The target is a peptide chain release factor domain-containing protein, and the sequence used here may be just one domain of it. The site is a helical surface that mixes hydrophobic side chains with polar and charged ones.

Target sequence: MFDKLEEVVARYEELHTLLSSPEVLNDPKKMIECNKNLNALTPLIEKYKEYKAVKEEVDFIKESLKTEKDEDMRVMMQEELKENEDKMPELEKELKILLLPKDPNDDNNVIVEIRGGAGGDEAAIFAGDLFRMYCRYAERKNGR

The binder is a nanobody, which starts as: EVQLVESGGGLVQAGGSLRLSCVASGIIARNHIMAWYRQPPGNERDWVATINRGKITYADSVKGRFTVSRDNAKNTLYLQMNSLEPEDTATYYCWDFQNQIWGQGTLVTVSS

Residues are numbered sequentially along each chain, not by an antibody scheme, and CDR1 to CDR3 are the nanobody's variable loops. Nothing here is measured: every structure and every effect on binding is a model's prediction. Each candidate adds mutations to the current lead, the best binder so far, which at first is the starting design.

## Candidate 1: positions 30 and 100

The binder takes lysine in place of Arg30 in CDR1 and glutamate in place of Gln100 in CDR3. Arg30 has no lasting contact, while Gln100 grazes the target's Ile32, Asn35, Lys36 and Asn39. In the model, this variant behaves as a binder roughly equivalent to the current lead, and neither mutation is kept. Lys30 is also unengaged, and Glu100 hydrogen-bonds to target Asn39. An added hydrogen bond need not bring a net gain.

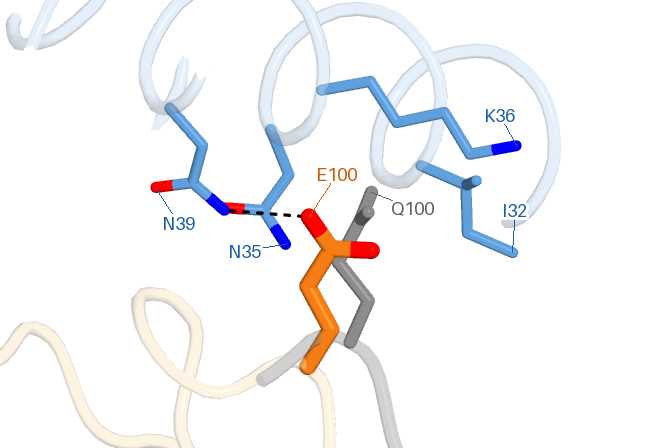
Glutamate (orange) in place of Gln100 (gray), with target Ile32, Asn35, Lys36 and Asn39 (blue). Throughout, dashed lines are the polar contacts of just the one model drawn; the text goes by what most predictions agree on, which may be fewer bonds.

## Candidate 2: positions 52 and 95

Glutamate goes in place of Asn52 in CDR2, which hydrogen-bonds to target His16, and threonine in place of Trp95 in CDR3, which rests against target Met31 and Ile32. If you make these mutations, predicted binding goes down sharply, so the lead stands. The model cannot place the binder reliably. Losing a broad hydrophobic surface, adding charge beside the histidine, or both could be responsible.

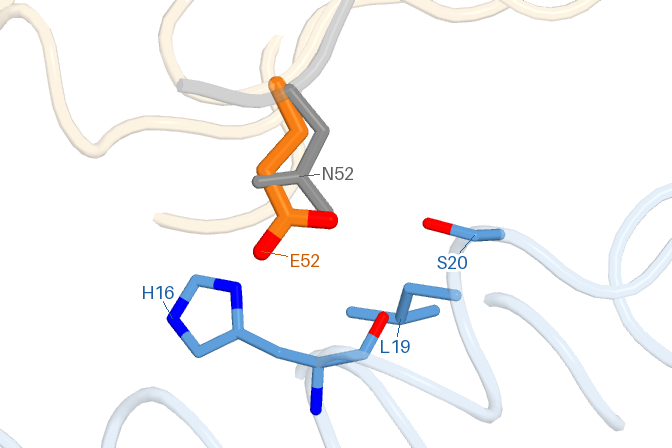
Glutamate in place of Asn52, overlaid on the lead's pose beside target His16, Leu19 and Ser20.

## Candidate 3: positions 52 and 53

Glutamate in place of Asn52 now comes with glycine in place of Arg53. Both original CDR2 residues touch target His16, and Arg53 also forms a salt bridge with target Glu13. Computationally, this binder compares very unfavorably with the current lead. No dependable pose emerges, but exchanging a positive charge for a negative one plausibly makes the loop a poor neighbor for the target's glutamate.

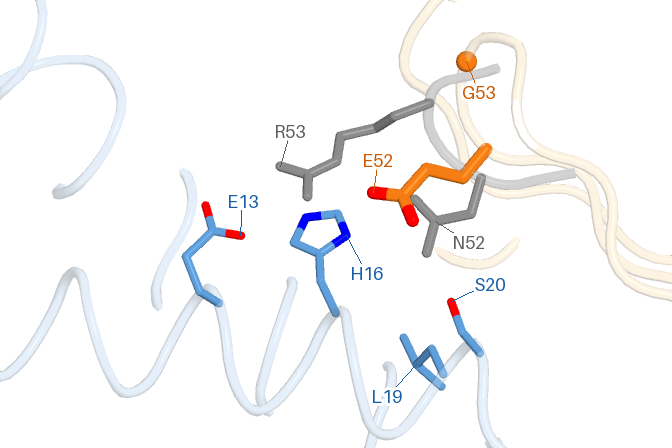
Glutamate in place of Asn52 and glycine in place of Arg53, overlaid near target Glu13 and His16.

## Candidate 4: positions 52 and 55

CDR2 receives valine in place of Asn52, the partner of target His16, and tyrosine in place of Lys55, which has no consistent contact. With these mutations, affinity is expected to decrease greatly. The new contacts are uncertain. Valine is close to asparagine in size, but its side chain cannot hydrogen-bond, which may explain the loss; the tyrosine could also contribute.

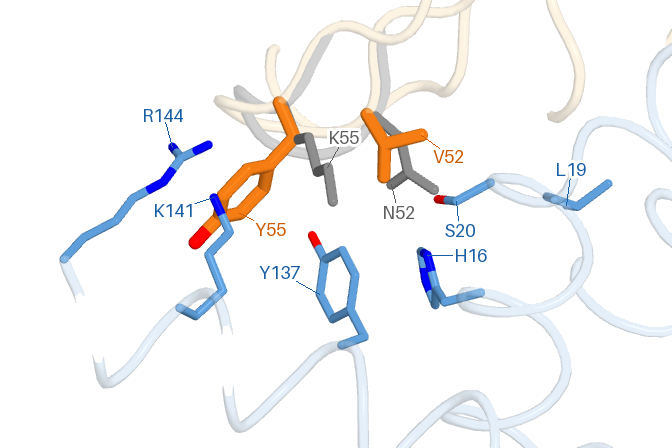
Valine in place of Asn52 and tyrosine in place of Lys55, overlaid with target His16, Ser20, Tyr137 and Lys141.

## Candidate 5: positions 33 and 55

Valine in place of Ile33 shortens a CDR1 side chain lying against target His16, and glutamate in place of Lys55 reverses the charge of an unengaged residue. Predicted binding is far worse than that of the current lead. The model finds no convincing placement, and the known contacts do not explain so large a drop.

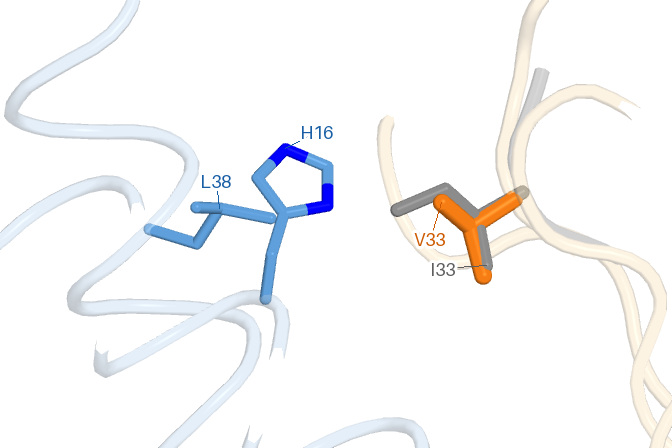
Valine in place of Ile33, overlaid near target His16 and Leu38.

## Candidate 6: positions 50 and 53

This candidate has glutamate in place of Thr50, a CDR2 residue brushing target Leu19 and Leu25, and leucine in place of Arg53, which meets target Glu13 and His16. The variant behaves in the model as a severely compromised binder, with no settled pose. Either mutation could be costly: charge is poorly accommodated beside leucines, and a leucine cannot sustain a salt bridge.

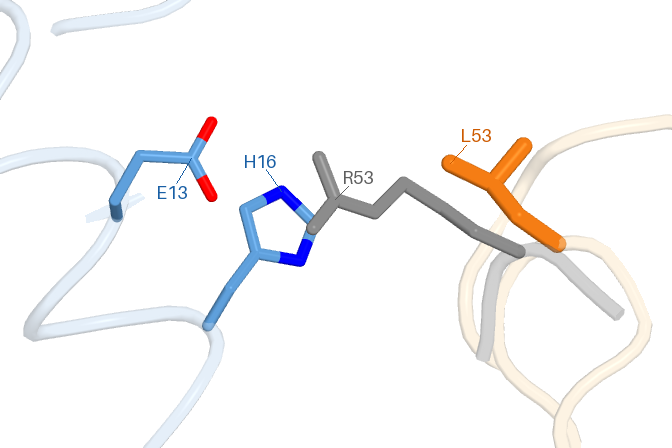
Leucine in place of Arg53, overlaid near target Glu13 and His16.

## Candidate 7: positions 52 and 100

Two amides become hydrophobic, with leucine in place of Asn52 and phenylalanine in place of Gln100. Asn52 bonds to target His16, while Gln100 skims the target between Ile32 and Asn39. If you make both mutations, modelled binding falls steeply. The binder's position is unresolved, though removing hydrogen-bonding groups beside polar target residues is a plausible cause.

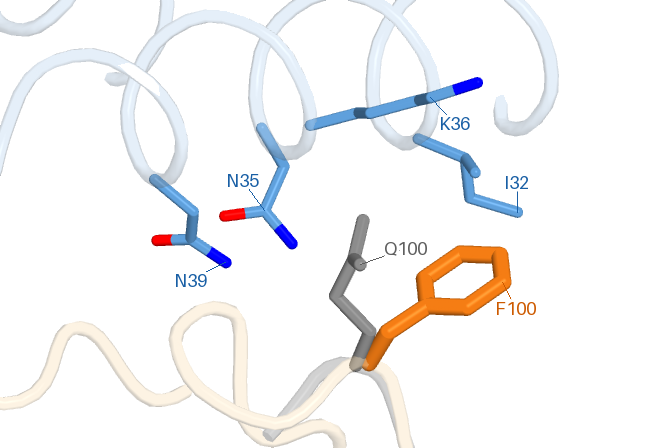
Phenylalanine in place of Gln100, overlaid near target Ile32, Asn35, Lys36 and Asn39.

## Candidate 8: positions 33 and 97

Tyrosine goes in place of Ile33, beside target His16, and threonine in place of Phe97 in CDR3. Phe97 lies against target Leu19, Leu25, Met31 and Asn35, and its backbone hydrogen-bonds to target Asn35 and Asn39. Computationally, this candidate binds much less favorably than the current lead. Its pose is unreliable. Tyrosine may crowd the histidine, or branched threonine may suit CDR3 poorly.

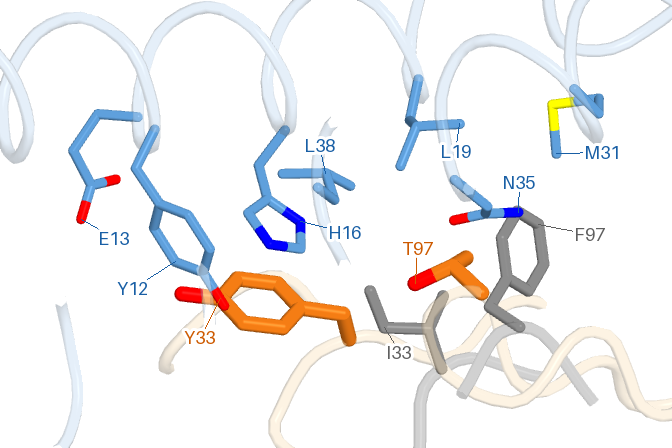
Threonine in place of Phe97 and tyrosine in place of Ile33, with target His16, Leu19, Met31 and Asn35.

## Candidate 9: positions 53 and 97

Asparagine in place of Arg53 removes the charge facing target Glu13, and threonine in place of Phe97 removes the ring beside target Leu19, Leu25 and Met31. With this pair, predicted affinity decreases markedly, and the starting design remains the lead. No trustworthy pose results. The missing salt bridge is a reasonable suspect, but its effect cannot be separated from the threonine's.

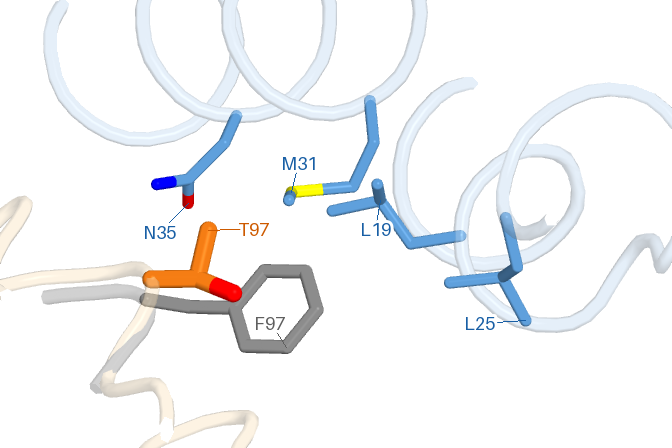
Threonine in place of Phe97, overlaid near target Leu19, Leu25, Met31 and Asn35.

## Candidate 10: positions 97 and 100

CDR3 takes serine in place of Phe97, which contacts the target's leucines, Met31, Asn35 and Asn39, and glutamate in place of Gln100, which only grazes the target. Predicted binding is better than that of the current lead, and both mutations are carried forward.

Ser97 keeps the backbone hydrogen bonds and adds one from its side chain to target Asn35, while Glu100 bonds to target Asn39. Elsewhere, framework Tyr37 gains contact with target Pro28, and binder Gln98 loses its backbone bond to target Asn39. Glu100 brought no evident gain in candidate 1, which points toward serine or the combination. A small polar residue may fit more easily here than the ring. Threonine is also polar, but it is branched and came with other disruptive possibilities each time.

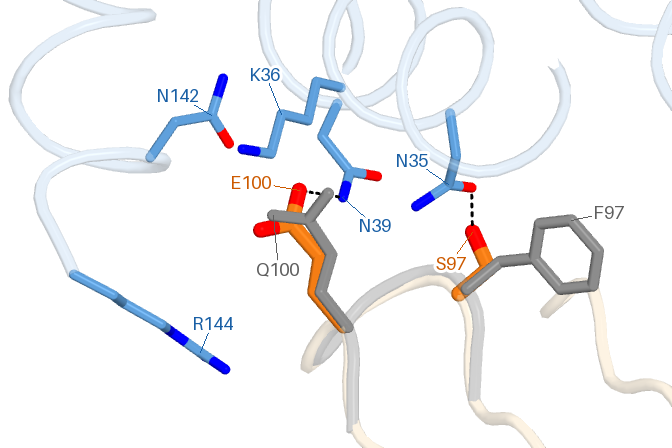
Serine in place of Phe97 and glutamate in place of Gln100, with the old binder overlaid on the new pose near target Asn35, Lys36 and Asn39.

## Candidate 11: positions 52 and 53

Phenylalanine goes in place of both Asn52 and Arg53. In the new lead, Asn52 hydrogen-bonds to target Ser20 and to the backbone and side chain of target His16, while Arg53 still pairs with target Glu13. This variant is predicted to behave as a greatly weakened binder. It has no clear pose, perhaps because the rings can supply neither those hydrogen bonds nor the charge.

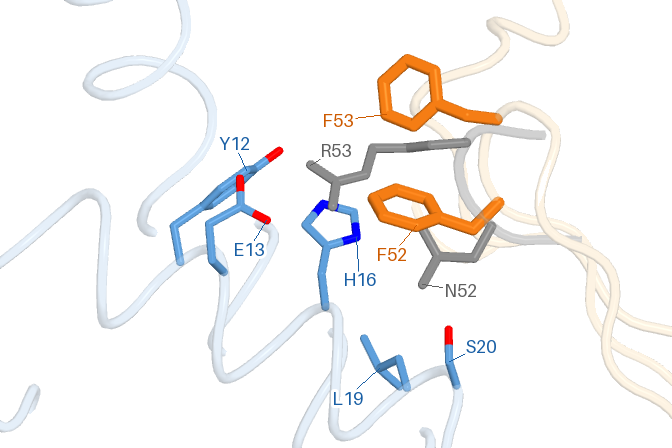
Phenylalanine in place of Asn52 and Arg53, overlaid near target Glu13, His16 and Ser20.

## Candidate 12: positions 52 and 57

Phenylalanine in place of Asn52, the partner of target His16 and Ser20, accompanies isoleucine in place of Thr57, a CDR2 residue that just reaches that serine. If you make these mutations, computed binding drops heavily. No reliable contacts can be read, but position 52 has more interactions to lose and seems the likelier cause.

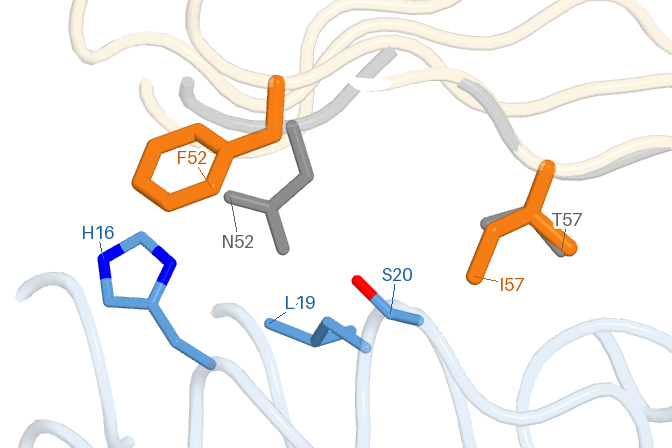
Phenylalanine in place of Asn52 and isoleucine in place of Thr57, overlaid near target His16, Leu19 and Ser20.

## Candidate 13: positions 57 and 97

Isoleucine in place of Thr57 is now paired with glycine in place of Ser97. Thr57 grazes target Ser20; Ser97 bonds to target Asn35 through its hydroxyl, and to target Asn35 and Asn39 through its backbone. Computationally, this binder compares favorably with the current lead and replaces it.

Ile57 settles against target Ser20, and Gly97 retains the backbone bonds. Binder Gln98 regains its backbone bond to target Asn39, and Glu100 gains a salt bridge with target Lys36. Isoleucine may improve the packing while glycine lets CDR3 adjust, but neither can be credited alone.

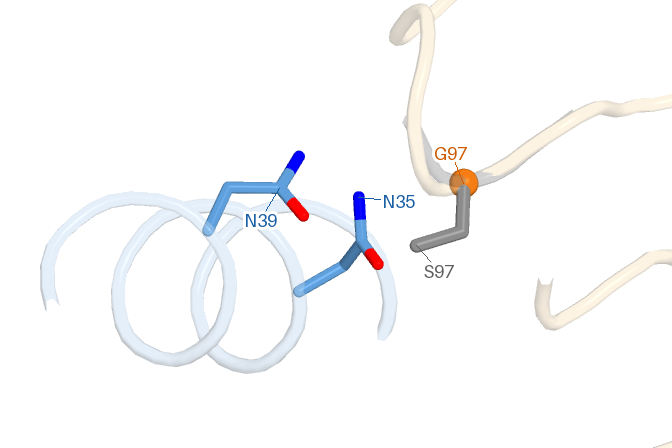
Glycine in place of Ser97, with target Asn35 and Asn39.

## Candidate 14: positions 52 and 97

Serine goes in place of Asn52, which bonds to target His16 and Ser20, and in place of Gly97, whose backbone bonds to target Asn35 and Asn39. With both mutations, affinity is predicted to decrease sharply, and the pose is uncertain. Since the previous lead tolerates Ser97, suspicion falls on Ser52, which may be too short to reproduce asparagine's hydrogen bonds.

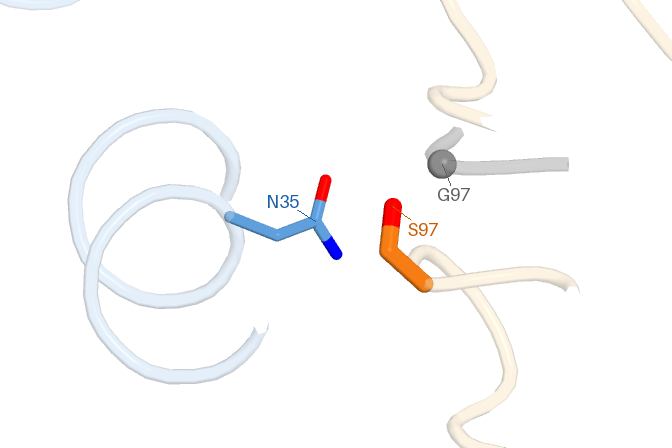
Serine in place of Gly97, with target Asn35.

## Candidate 15: positions 29 and 53

Isoleucine goes in place of Ala29, a CDR1 residue without a stable contact, and phenylalanine in place of Arg53, which engages target Glu13 and His16. Modelled binding is much worse than that of the current lead. The binder cannot be placed with confidence. A ring might still lie against the histidine, so the lost charge pairing is the more likely problem.

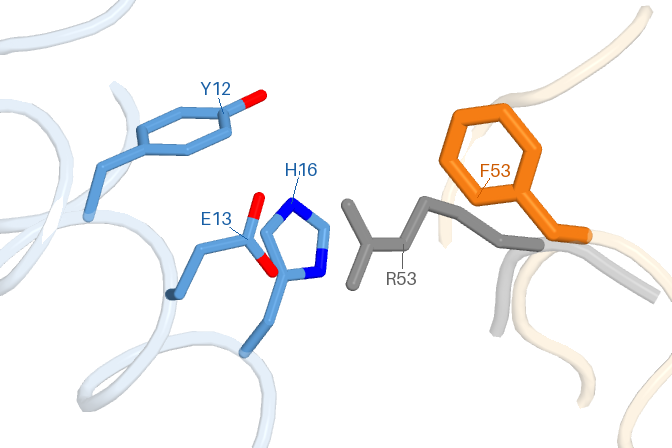
Phenylalanine in place of Arg53, overlaid near target Tyr12, Glu13 and His16.

## Candidate 16: positions 29 and 52

Isoleucine in place of the unengaged Ala29 now joins phenylalanine in place of Asn52, which bonds to target His16 and Ser20. In the model, the variant behaves as a badly compromised binder, without a well-defined pose. Loss of the amide is a likely reason, although Ile29 has not been tested alone.

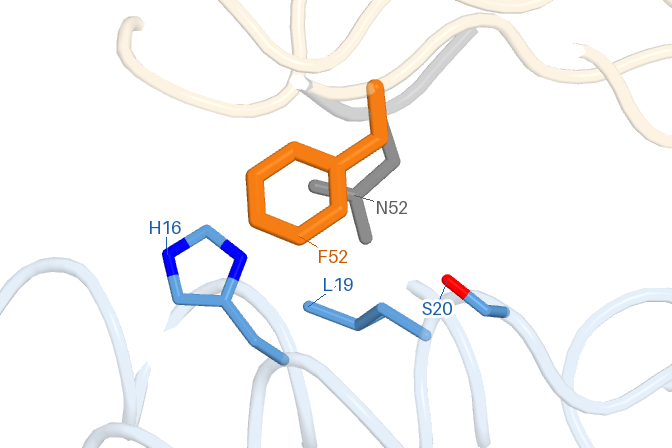
Phenylalanine in place of Asn52, overlaid near target His16, Leu19 and Ser20.

## Candidate 17: positions 30 and 52

Lysine goes in place of Arg30, which has no regular contact, and phenylalanine in place of Asn52, the partner of target His16 and Ser20. If you make this pair, predicted binding goes down a long way.

Lys30 remains unengaged, and Phe52 leans on target His16 without hydrogen bonds. The pose shifts: binder Trp95 gains contact with target Ile32, but Ile33 leaves target His16, Arg53 loses its salt bridge, and Gln98 loses its bond to target Asn39. The bulky ring probably displaces the binder, spreading the cost across the interface.

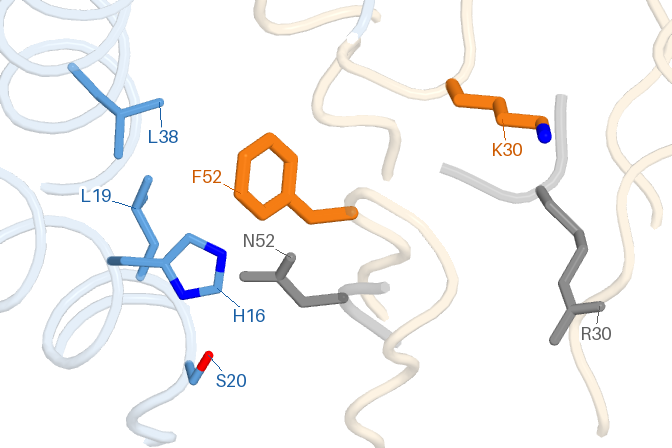
Phenylalanine in place of Asn52 and lysine in place of Arg30, with target His16, Leu19, Ser20 and Leu38.

## Candidate 18: positions 52 and 53

Arginine in place of Asn52 and histidine in place of Arg53 alter the pair that holds target Glu13, His16 and Ser20. Computationally, this candidate binds far less favorably than the current lead. It adopts a different pose, with Arg52 bonding to target Asn35 and Asn39 and resting on target Leu38, while His53 only brushes target Asn39. Moving the arginine along by one position apparently does not preserve its role.

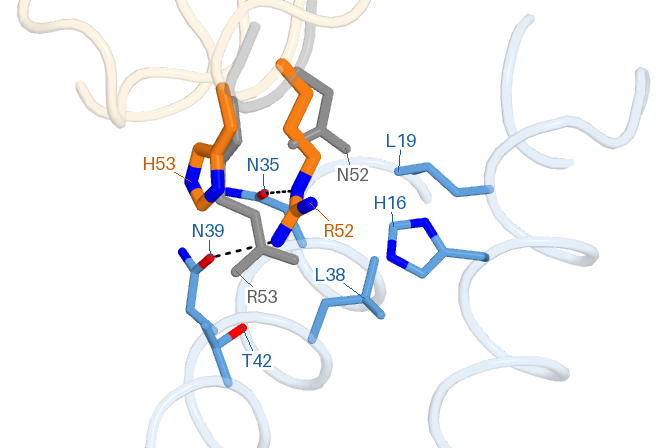
Arginine in place of Asn52 and histidine in place of Arg53, with the old binder overlaid on the new pose near target His16, Asn35, Leu38 and Asn39.

## What the predictions favor

The best design overall is candidate 13, with isoleucine in place of Thr57, glycine in place of Phe97 and glutamate in place of Gln100. Its predicted binding is far better than the starting design's, though the modelled interface is only moderately confident.

Final sequence: EVQLVESGGGLVQAGGSLRLSCVASGIIARNHIMAWYRQPPGNERDWVATINRGKIIYADSVKGRFTVSRDNAKNTLYLQMNSLEPEDTATYYCWDGQNEIWGQGTLVTVSS

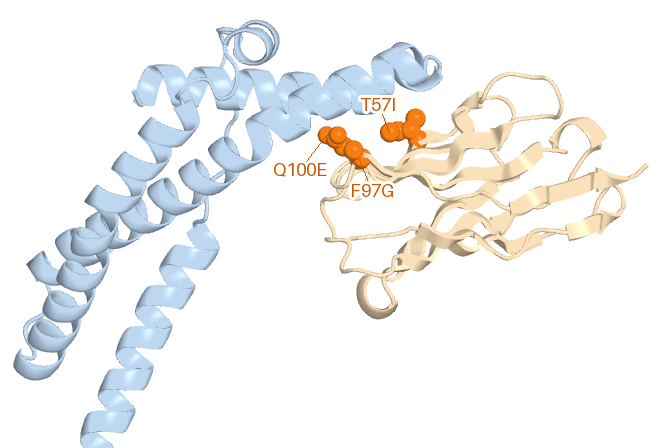
The whole final complex, with the target pale blue, the binder pale orange and the side chains that differ from the start as orange spheres.

The predictions favor a binder with polar anchors in two loops and hydrophobic packing alongside. In CDR2, they favor asparagine at 52 for target His16 and Ser20, and arginine at 53 for target Glu13. Every candidate that changes either fares far worse, although each carries two mutations. In CDR3, they favor glycine or serine at 97, with its backbone bonded to target Asn35 and Asn39, together with glutamate at 100 near target Lys36 and Asn39.

The packing comes from binder Ile33 on target His16 and Leu19, Thr50 on target Leu25, Ile57 on target Ser20, and Trp95 on target Met31 and Asn35. The binder's framework aromatics Tyr37, Trp47 and Trp102, never varied here, cover the target between Pro22 and Met31.

The predictions argue against replacing Asn52, even with another polar residue, or removing the charge at 53. More tentatively, they discourage resizing Ile33, putting a charge at 50, shrinking Trp95 or placing threonine at 97.